The starting design is a nanobody directed at a phosphotyrosine protein phosphatase I domain-containing protein from an Armatimonadota bacterium. It has no well-defined position on this target, so none of its residues can be assigned a partner. All structures and changes in binding described here come from computational prediction, with no laboratory measurement.

Target sequence: MTLPMHVLFVCHANMCRSALAEGLAKKLAEERSLPEKILFRSSGLAAEPGRGAMPQAIKVAAQYGVDLTTHQTTPLTFGVADWADYMVAATRNQKRELIARLPVLRPRIYTFAEFVGEMTGRRPRWRDILDPVGGSEHDYQRCARLIYESLVSVFDALSGVQPRERSFLERLFRSRQPTRGFPF

Starting nanobody: QVQLVESGGGLVQAGGSLRLSCAASGNISKLYIMGWYRQTPGSQRELVATIRLFLGIGAGNTNYVDSVKGRFTISGDNAKNTVYLQMSSLKPEDTAVYYCNLKERYPRRGEEYDYWGQGTQVTVSS

This is the structural model for those sequences.
Amino acid sequence: MTLPMHVLFVCHANMCRSALAEGLAKKLAEERSLPEKILFRSSGLAAEPGRGAMPQAIKVAAQYGVDLTTHQTTPLTFGVADWADYMVAATRNQKRELIARLPVLRPRIYTFAEFVGEMTGRRPRWRDILDPVGGSEHDYQRCARLIYESLVSVFDALSGVQPRERSFLERLFRSRQPTRGFPF
Amino acid sequence: QVQLVESGGGLVQAGGSLRLSCAASGNISKLYIMGWYRQTPGSQRELVATIRLFLGIGAGNTNYVDSVKGRFTISGDNAKNTVYLQMSSLKPEDTAVYYCNLKERYPRRGEEYDYWGQGTQVTVSS
Repeated sequence: MTLPMHVLFVCHANMCRSALAEGLAKKLAEERSLPEKILFRSSGLAAEPGRGAMPQAIKVAAQYGVDLTTHQTTPLTFGVADWADYMVAATRNQKRELIARLPVLRPRIYTFAEFVGEMTGRRPRWRDILDPVGGSEHDYQRCARLIYESLVSVFDALSGVQPRERSFLERLFRSRQPTRGFPF
Repeated sequence: QVQLVESGGGLVQAGGSLRLSCAASGNISKLYIMGWYRQTPGSQRELVATIRLFLGIGAGNTNYVDSVKGRFTISGDNAKNTVYLQMSSLKPEDTAVYYCNLKERYPRRGEEYDYWGQGTQVTVSS
């Protein structure tokens, strides 16, 4: 009789970063046979209710087998936030904004990098998932890859796979890409 | 409240092996970290190994102090809330009292708790 772990991803508009994180996390939970043990939602600090995900976010999610065409933006409210064991902001500024709006919930509020550290025991060197809006398709792809690889490390940690082996392999390959919150 | 029950210590010759176990009971949070620390007289407790545990989900990542890497293995049995420290290639320098530790967090309440076992003596003779 163990209640599921509740994770709320939060970004600005709930149209890209948090929508991607929710969709990718749900897909990974299903693949790892955990869909009833850890639950995911998403919200936006300045979201308008009932909008869709960005077209570019829908496109990049589809490359991971994730269908975001039915995503509905959800404004952050106390009720939305209180559902969560972990509120996971895309950036340090958004974490600060969450704390300012919801000070009683401060112990539940993390950046994405801090959440990865809490779950895996190894905090990543990057700090923020920068907004890909206004960027190229490659910017959306890099954003989704950062979120996906981070979530894979979390789900691996939940099942005992050591993330050091994957990090070593990733360090063997260089990439010459503009960075917007990525390690490169 | 959490209770920790340790077992498996003793006297062993250098090069030998021992397996320590620590069973946790009580009302444990969903994310908790169990581990082993050791202490010699006149020194502070030092970390040996840790493992993350996710109640009802599984056992997660491990970490080790450099001096035991390749010789000691920590593992968890999530169904029994029990961790094990398999100690191999033991050296006289590993002689210490070994303590089980459990750290848990309650994010909804903003609380952290730290629990310790009674300790078990490991003595490695040359």

Residues are numbered sequentially along each chain, without an antibody numbering scheme. Each step makes one or more substitutions in the working design, the best binder found up to that point.

## Step 1: G56A

G56A adds a methyl group to a CDR2 glycine that has no assignable contacts. Introducing it into the binder lowers the predicted affinity for the target. The variant also lacks a reliable pose, so no contact explains the decline, and the starting sequence remains the working design.

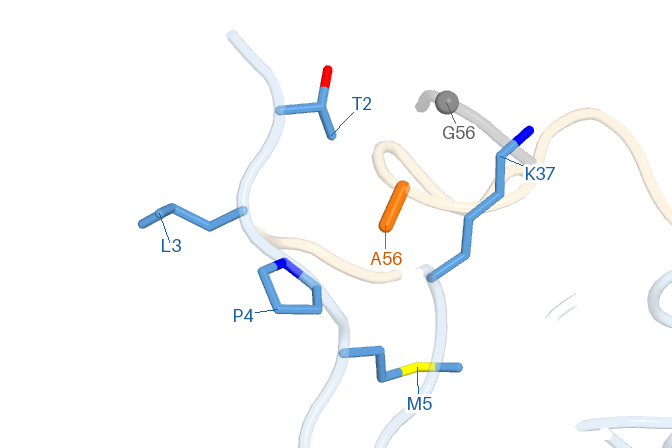
G56A near target T2, L3, P4, M5 and K37, with the old side chain in gray, the new one in orange and target residues in blue. The close-ups each come from a single predicted structure, whose polar contacts are dashed; only those that persist from model to model count as bonds in the text.

## Step 2: L31K/R108W

L31K puts a positive charge in CDR1, while R108W replaces one in CDR3 with a large aromatic ring. Neither original residue has a known partner. If both substitutions were made, binding would be expected to suffer. The binder's placement stays uncertain and the two effects cannot be separated. Neither is kept.

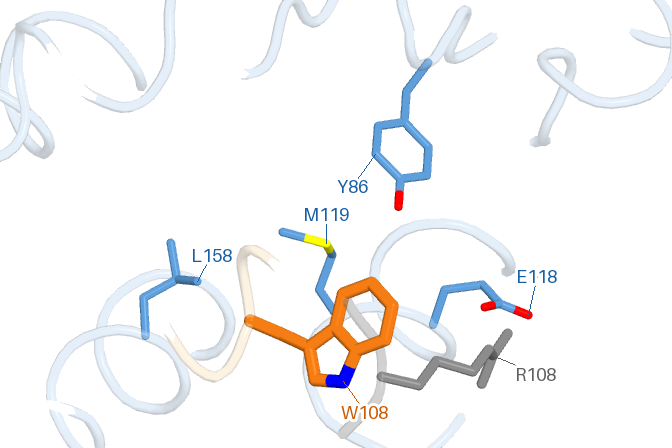
R108W with target Y86, E118, M119 and L158, the old binder laid onto the new pose.

## Step 3: F54L/G110H

F54L trades a CDR2 aromatic ring for a smaller aliphatic side chain, and G110H puts an imidazole on a flexible CDR3 position. Again there are no established contacts to consult. In comparison to the working design, this binder shows a predicted loss of affinity. It finds no definite pose, leaving the cause unknown, and the pair is dropped.

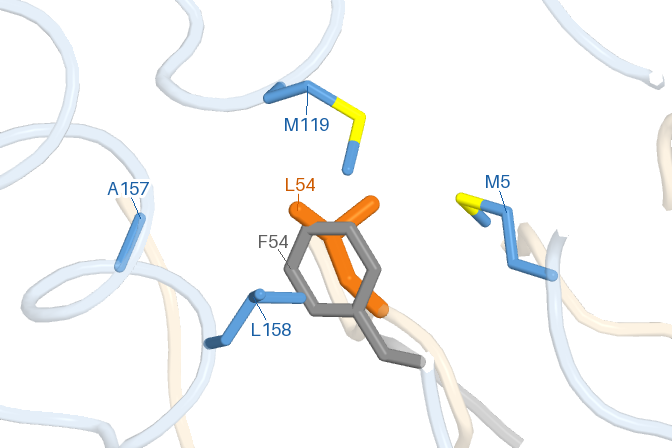
F54L beside target M5, M119, A157 and L158.

## Step 4: I28L

I28L moves the side-chain branch of a CDR1 residue one carbon away from the backbone. The isoleucine has no identifiable partner. Against the working design, the I28L variant wins on predicted affinity by a wide margin.

The binder now has a defined pose, with CDR1, CDR2 and CDR3 all reaching the target, yet L28 itself makes no lasting contact. Its effect is presumably indirect: leucine may pack differently within the nanobody and favor a CDR1 shape that fits the target. I28L enters the working design.

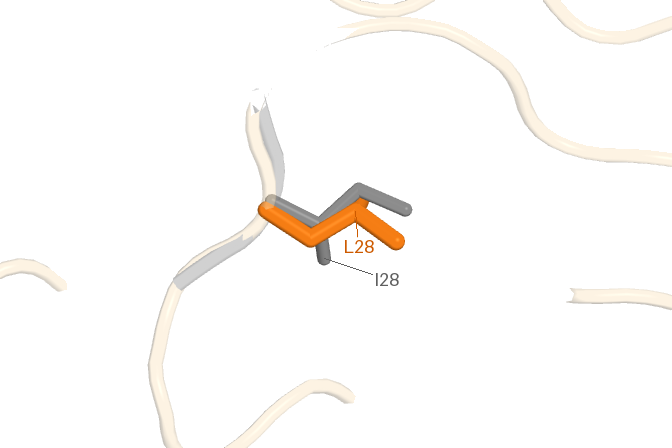
I28L, with no target residue close enough to be drawn.

## Step 5: L31P

In the working design, CDR1 residue L31 rests against E118 in a target helix. Once L31P is in the sequence, affinity is predicted to be much lower, and the defined pose disappears. Proline shortens the side chain, removes a backbone hydrogen-bond donor and constrains the loop, any of which could unsettle CDR1. Leucine is retained.

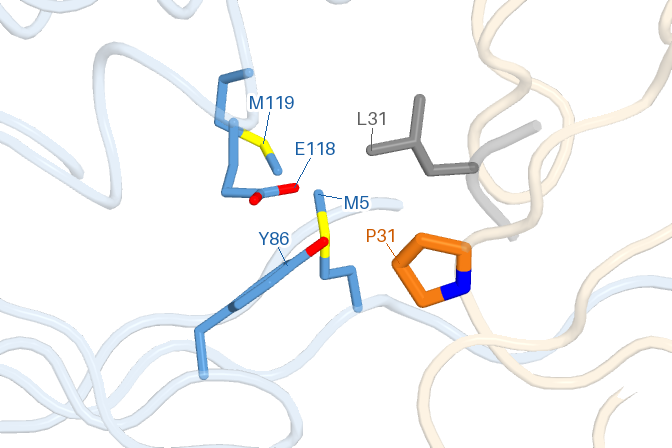
L31P near target M5, Y86, E118 and M119.

## Step 6: R52N/R108Q

This step replaces two binder arginines with shorter, neutral amides. R52, in CDR2, lies against target T120 and G121. Binder R108 forms a salt bridge with target D85 and hydrogen bonds to the backbone of target D82 and W83. It also packs against the target's own R108, despite their like charges.

For R52N/R108Q, computed binding is far lower, and the binder can no longer be placed reliably. Glutamine cannot form the salt bridge or offer as many hydrogen-bond donors, which plausibly outweighs any relief of charge repulsion. The shortening at position 52 may be equally responsible. Both arginines stay.

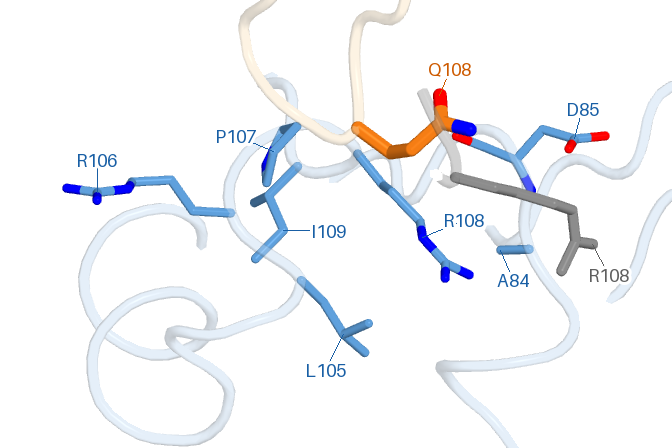
R108Q with target A84, D85, P107 and R108, the variant laid onto the earlier design's pose.

## Step 7: I57E

Binder I57, in CDR2, packs against target L34, K37 and L158. Introducing I57E sharply lowers the predicted affinity and leaves the pose unresolved. Although glutamate could in principle pair with K37, the two leucines make this a largely nonpolar site, where shedding water from a carboxylate is probably too costly. The working design keeps isoleucine.

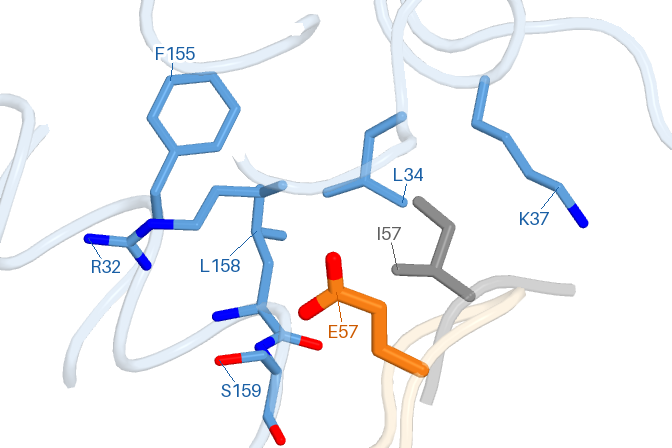
I57E among target L34, K37, F155 and L158, the variant laid onto the earlier design's pose.

## Step 8: L31F/L55R

L31F enlarges the residue that touches target E118, and L55R puts a charge on the CDR2 residue that touches target T2. If this pair were introduced, binding would be expected to be severely compromised. No convincing pose remains. The ring may be too bulky at position 31, or arginine may suit the N-terminal contact poorly, but the step cannot distinguish these. Both leucines are kept.

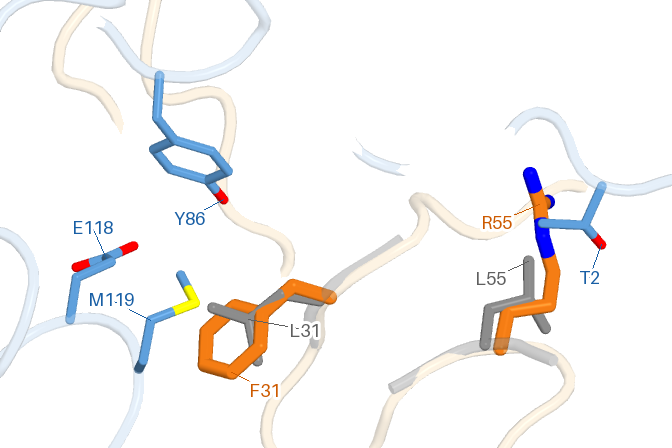
L31F/L55R with target T2, Y86, E118 and M119, the variant laid onto the earlier design's pose.

## Step 9: R52Y/F54W

R52Y/F54W places two large aromatic groups in CDR2, where R52 contacts target T120 and G121, and F54 contacts target M119 and L158. In comparison to the working design, the variant shows a large predicted loss of affinity, and its placement becomes uncertain. Tryptophan may overfill the phenylalanine's site, while tyrosine lacks arginine's charge and flexibility. Both variants lacking R52 fare badly, though each carries a second substitution. The working design is unchanged.

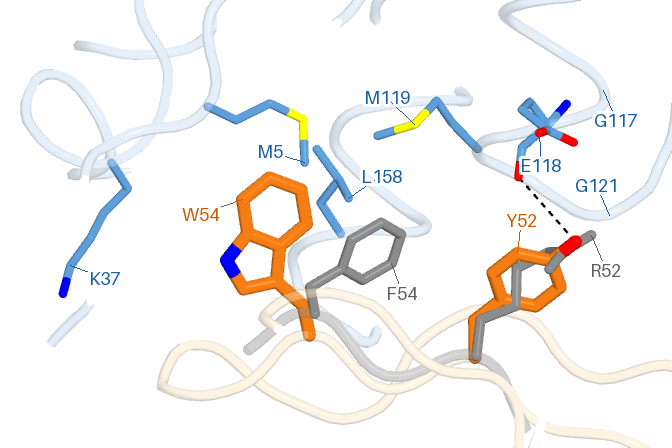
R52Y/F54W near target K37, G117, E118, M119, G121 and L158.

## Step 10: G56A/P107N

G56A returns, this time with P107N in CDR3. The backbone of binder G56 hydrogen bonds to target K37, and binder P107 packs against target Y86 and R108. Against the working design, the G56A/P107N variant wins on predicted affinity.

A56 now rests on target P4, while N107 only grazes target P107. Elsewhere, binder I57 reaches target I38, framework residue N61 forms a backbone hydrogen bond with target A157, and binder R105 gives up a hydrogen bond to target Y110 and packs on E118. Binder R52 loses target G121, and binder A59 loses its backbone bond to target G160.

The gain may come from this broad rearrangement, and neither substitution can be credited alone. G56A was unfavorable in step 1, but in a binder with no settled pose. Both substitutions are carried forward.

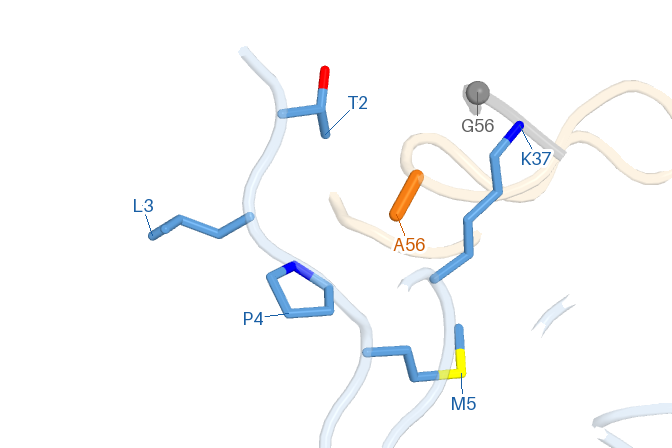
G56A beside target T2, L3, P4, M5 and K37.

## Step 11: E104A

E104A removes a negative charge from a CDR3 residue with no persistent target contact. Once it is in the sequence, affinity is predicted to be much higher.

Alanine makes no persistent contact either, but the pose shifts and binder N107 gains a hydrogen bond to target Y110. Removing the glutamate may let CDR3 settle differently, or ease repulsion from a surface bearing D85 and E118. E104A joins the working design.

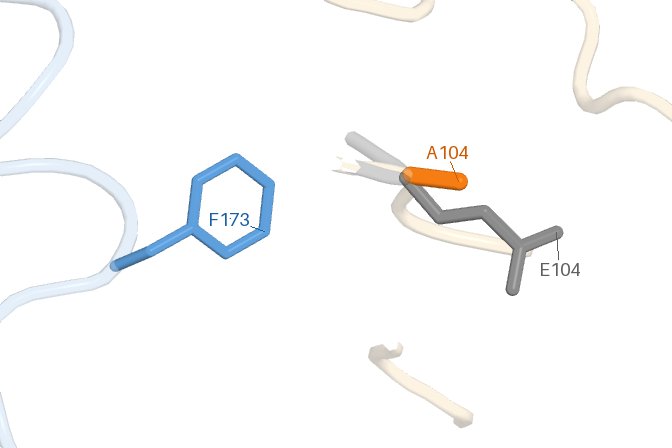
E104A with target F173, the old binder laid onto the new pose.

## Step 12: A104Y

A104Y puts a large aromatic side chain at the same position, where alanine has no regular partner. For this variant, predicted binding is lower. Tyrosine finds no stable contact, although the pose shifts and binder F54 picks up target M119. The contacts do not explain the loss, but alanine's advantage over both glutamate and tyrosine suggests that a small side chain suits the loop. Alanine stays.

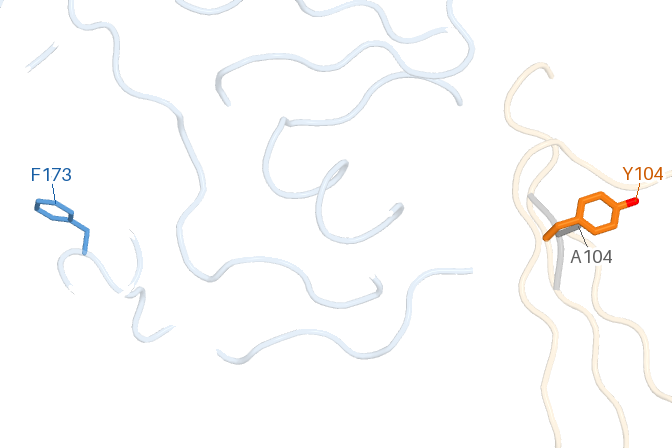
A104Y near target F173.

## Step 13: L31Q

L31Q replaces the leucine lying on target E118 with a polar residue of similar size. Introducing it lowers the computed affinity.

Q31 hydrogen bonds to target Y86 instead, and the pose shifts. Binder I57 gains target M5, and binder R108 adds packing on target D85 and a backbone hydrogen bond with target R108. However, binder R52 leaves target T120, and binder N61 loses its backbone bond to target A157. The new contacts apparently do not repay these losses. Leucine remains, and its nonpolar, flexible side chain may be what holds the better orientation.

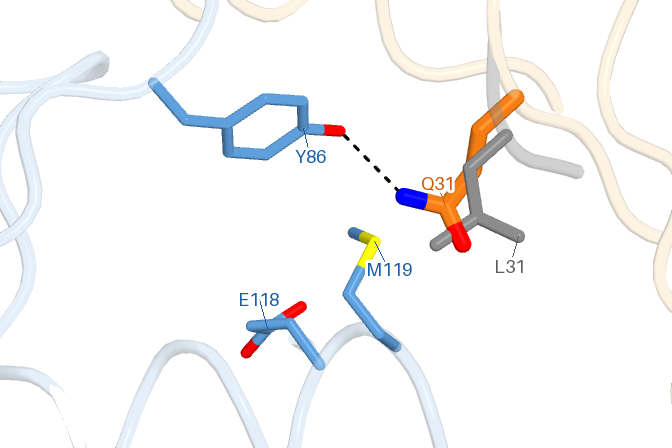
L31Q with target Y86, E118 and M119.

## Step 14: N107P

N107P restores the original proline. In the working design, binder N107 packs on target Y86 and hydrogen bonds to target Y110 and the backbone of D85. If this reversion were made, binding would be predicted to weaken.

Proline packs on target Y86 and R108 but makes neither hydrogen bond, which is the likely cost. In CDR2, F54 gains target M119 and A56 gains a backbone bond to target K37, while I57 loses its packing on that lysine. This comparison isolates a benefit of asparagine in the current background, and N107 is kept.

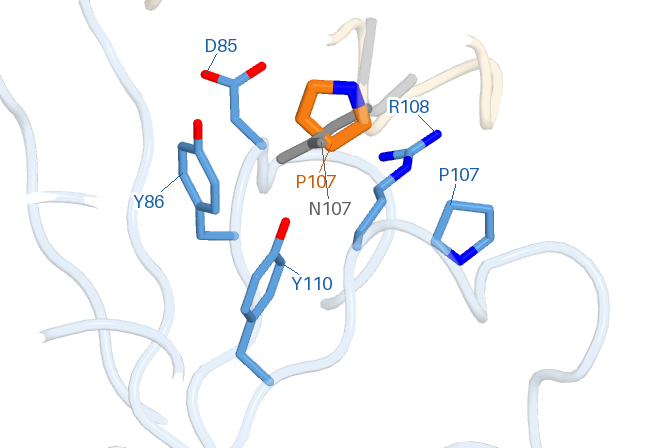
N107P among target D85, Y86, P107, R108 and Y110.

## Step 15: N107D

N107D keeps the shape of the asparagine that links target D85, Y86 and Y110, but turns its amide into a carboxylate. In comparison to the working design, the variant shows a large predicted loss of affinity.

D107 packs on target D85 and Y86 and hydrogen bonds to Y86, but both original hydrogen bonds are gone. Aspartate's side chain cannot donate to a backbone carbonyl, and its charge lies beside that of D85. This added repulsion could explain why it fares worse than proline. Asparagine is retained.

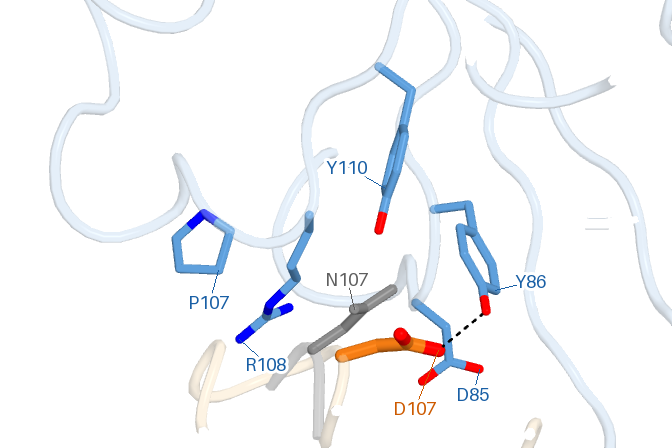
N107D among target D85, Y86, P107, R108 and Y110.

## What the target favors

The best design carries I28L/G56A/E104A/P107N. It has a confidently modelled interface and is predicted to bind far better than the starting nanobody.

Final nanobody: QVQLVESGGGLVQAGGSLRLSCAASGNLSKLYIMGWYRQTPGSQRELVATIRLFLAIGAGNTNYVDSVKGRFTISGDNAKNTVYLQMSSLKPEDTAVYYCNLKARYNRRGEEYDYWGQGTQVTVSS

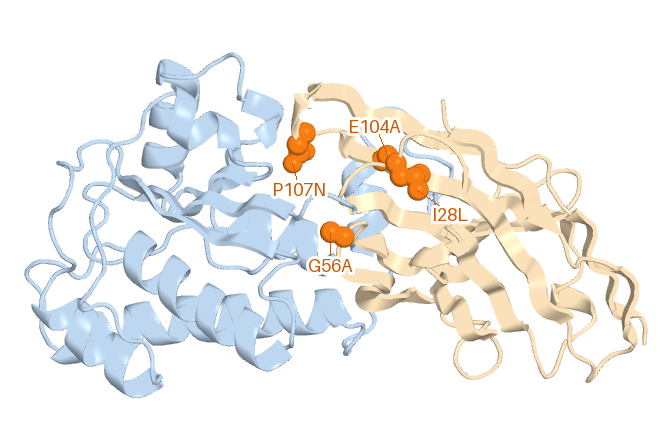
The final complex, with the target in pale blue, the binder in pale orange and side chains that differ from the start as orange spheres.

The predictions favor positive charges and hydrogen-bond donors facing the target's acidic residues and exposed backbone. Binder K30 and R108 both form salt bridges with target D85, and binder R105 forms one with target E118. Binder R52 hydrogen bonds to the E118 backbone, and framework N61 to the backbone of target T120 and A157. Of these, K30, N61 and R105 are never substituted, and R52 and R108 only in pairs. At binder position 107, a neutral amide bridging target D85 and Y110 is preferred.

Nonpolar side chains of moderate size supply the rest: binder L31 on target E118, F54 on L158, L55 on T2, and I57 among L34, K37 and L158. Away from direct contact, the predictions favor leucine at binder position 28 and alanine at 104, which give the largest gains. They argue against acidic residues at 57, 104 and 107, proline at 31 and 107, glutamine at 31 and tyrosine at 104. Less certainly, they also discourage giving up the interface arginines or enlarging the nonpolar contact residues.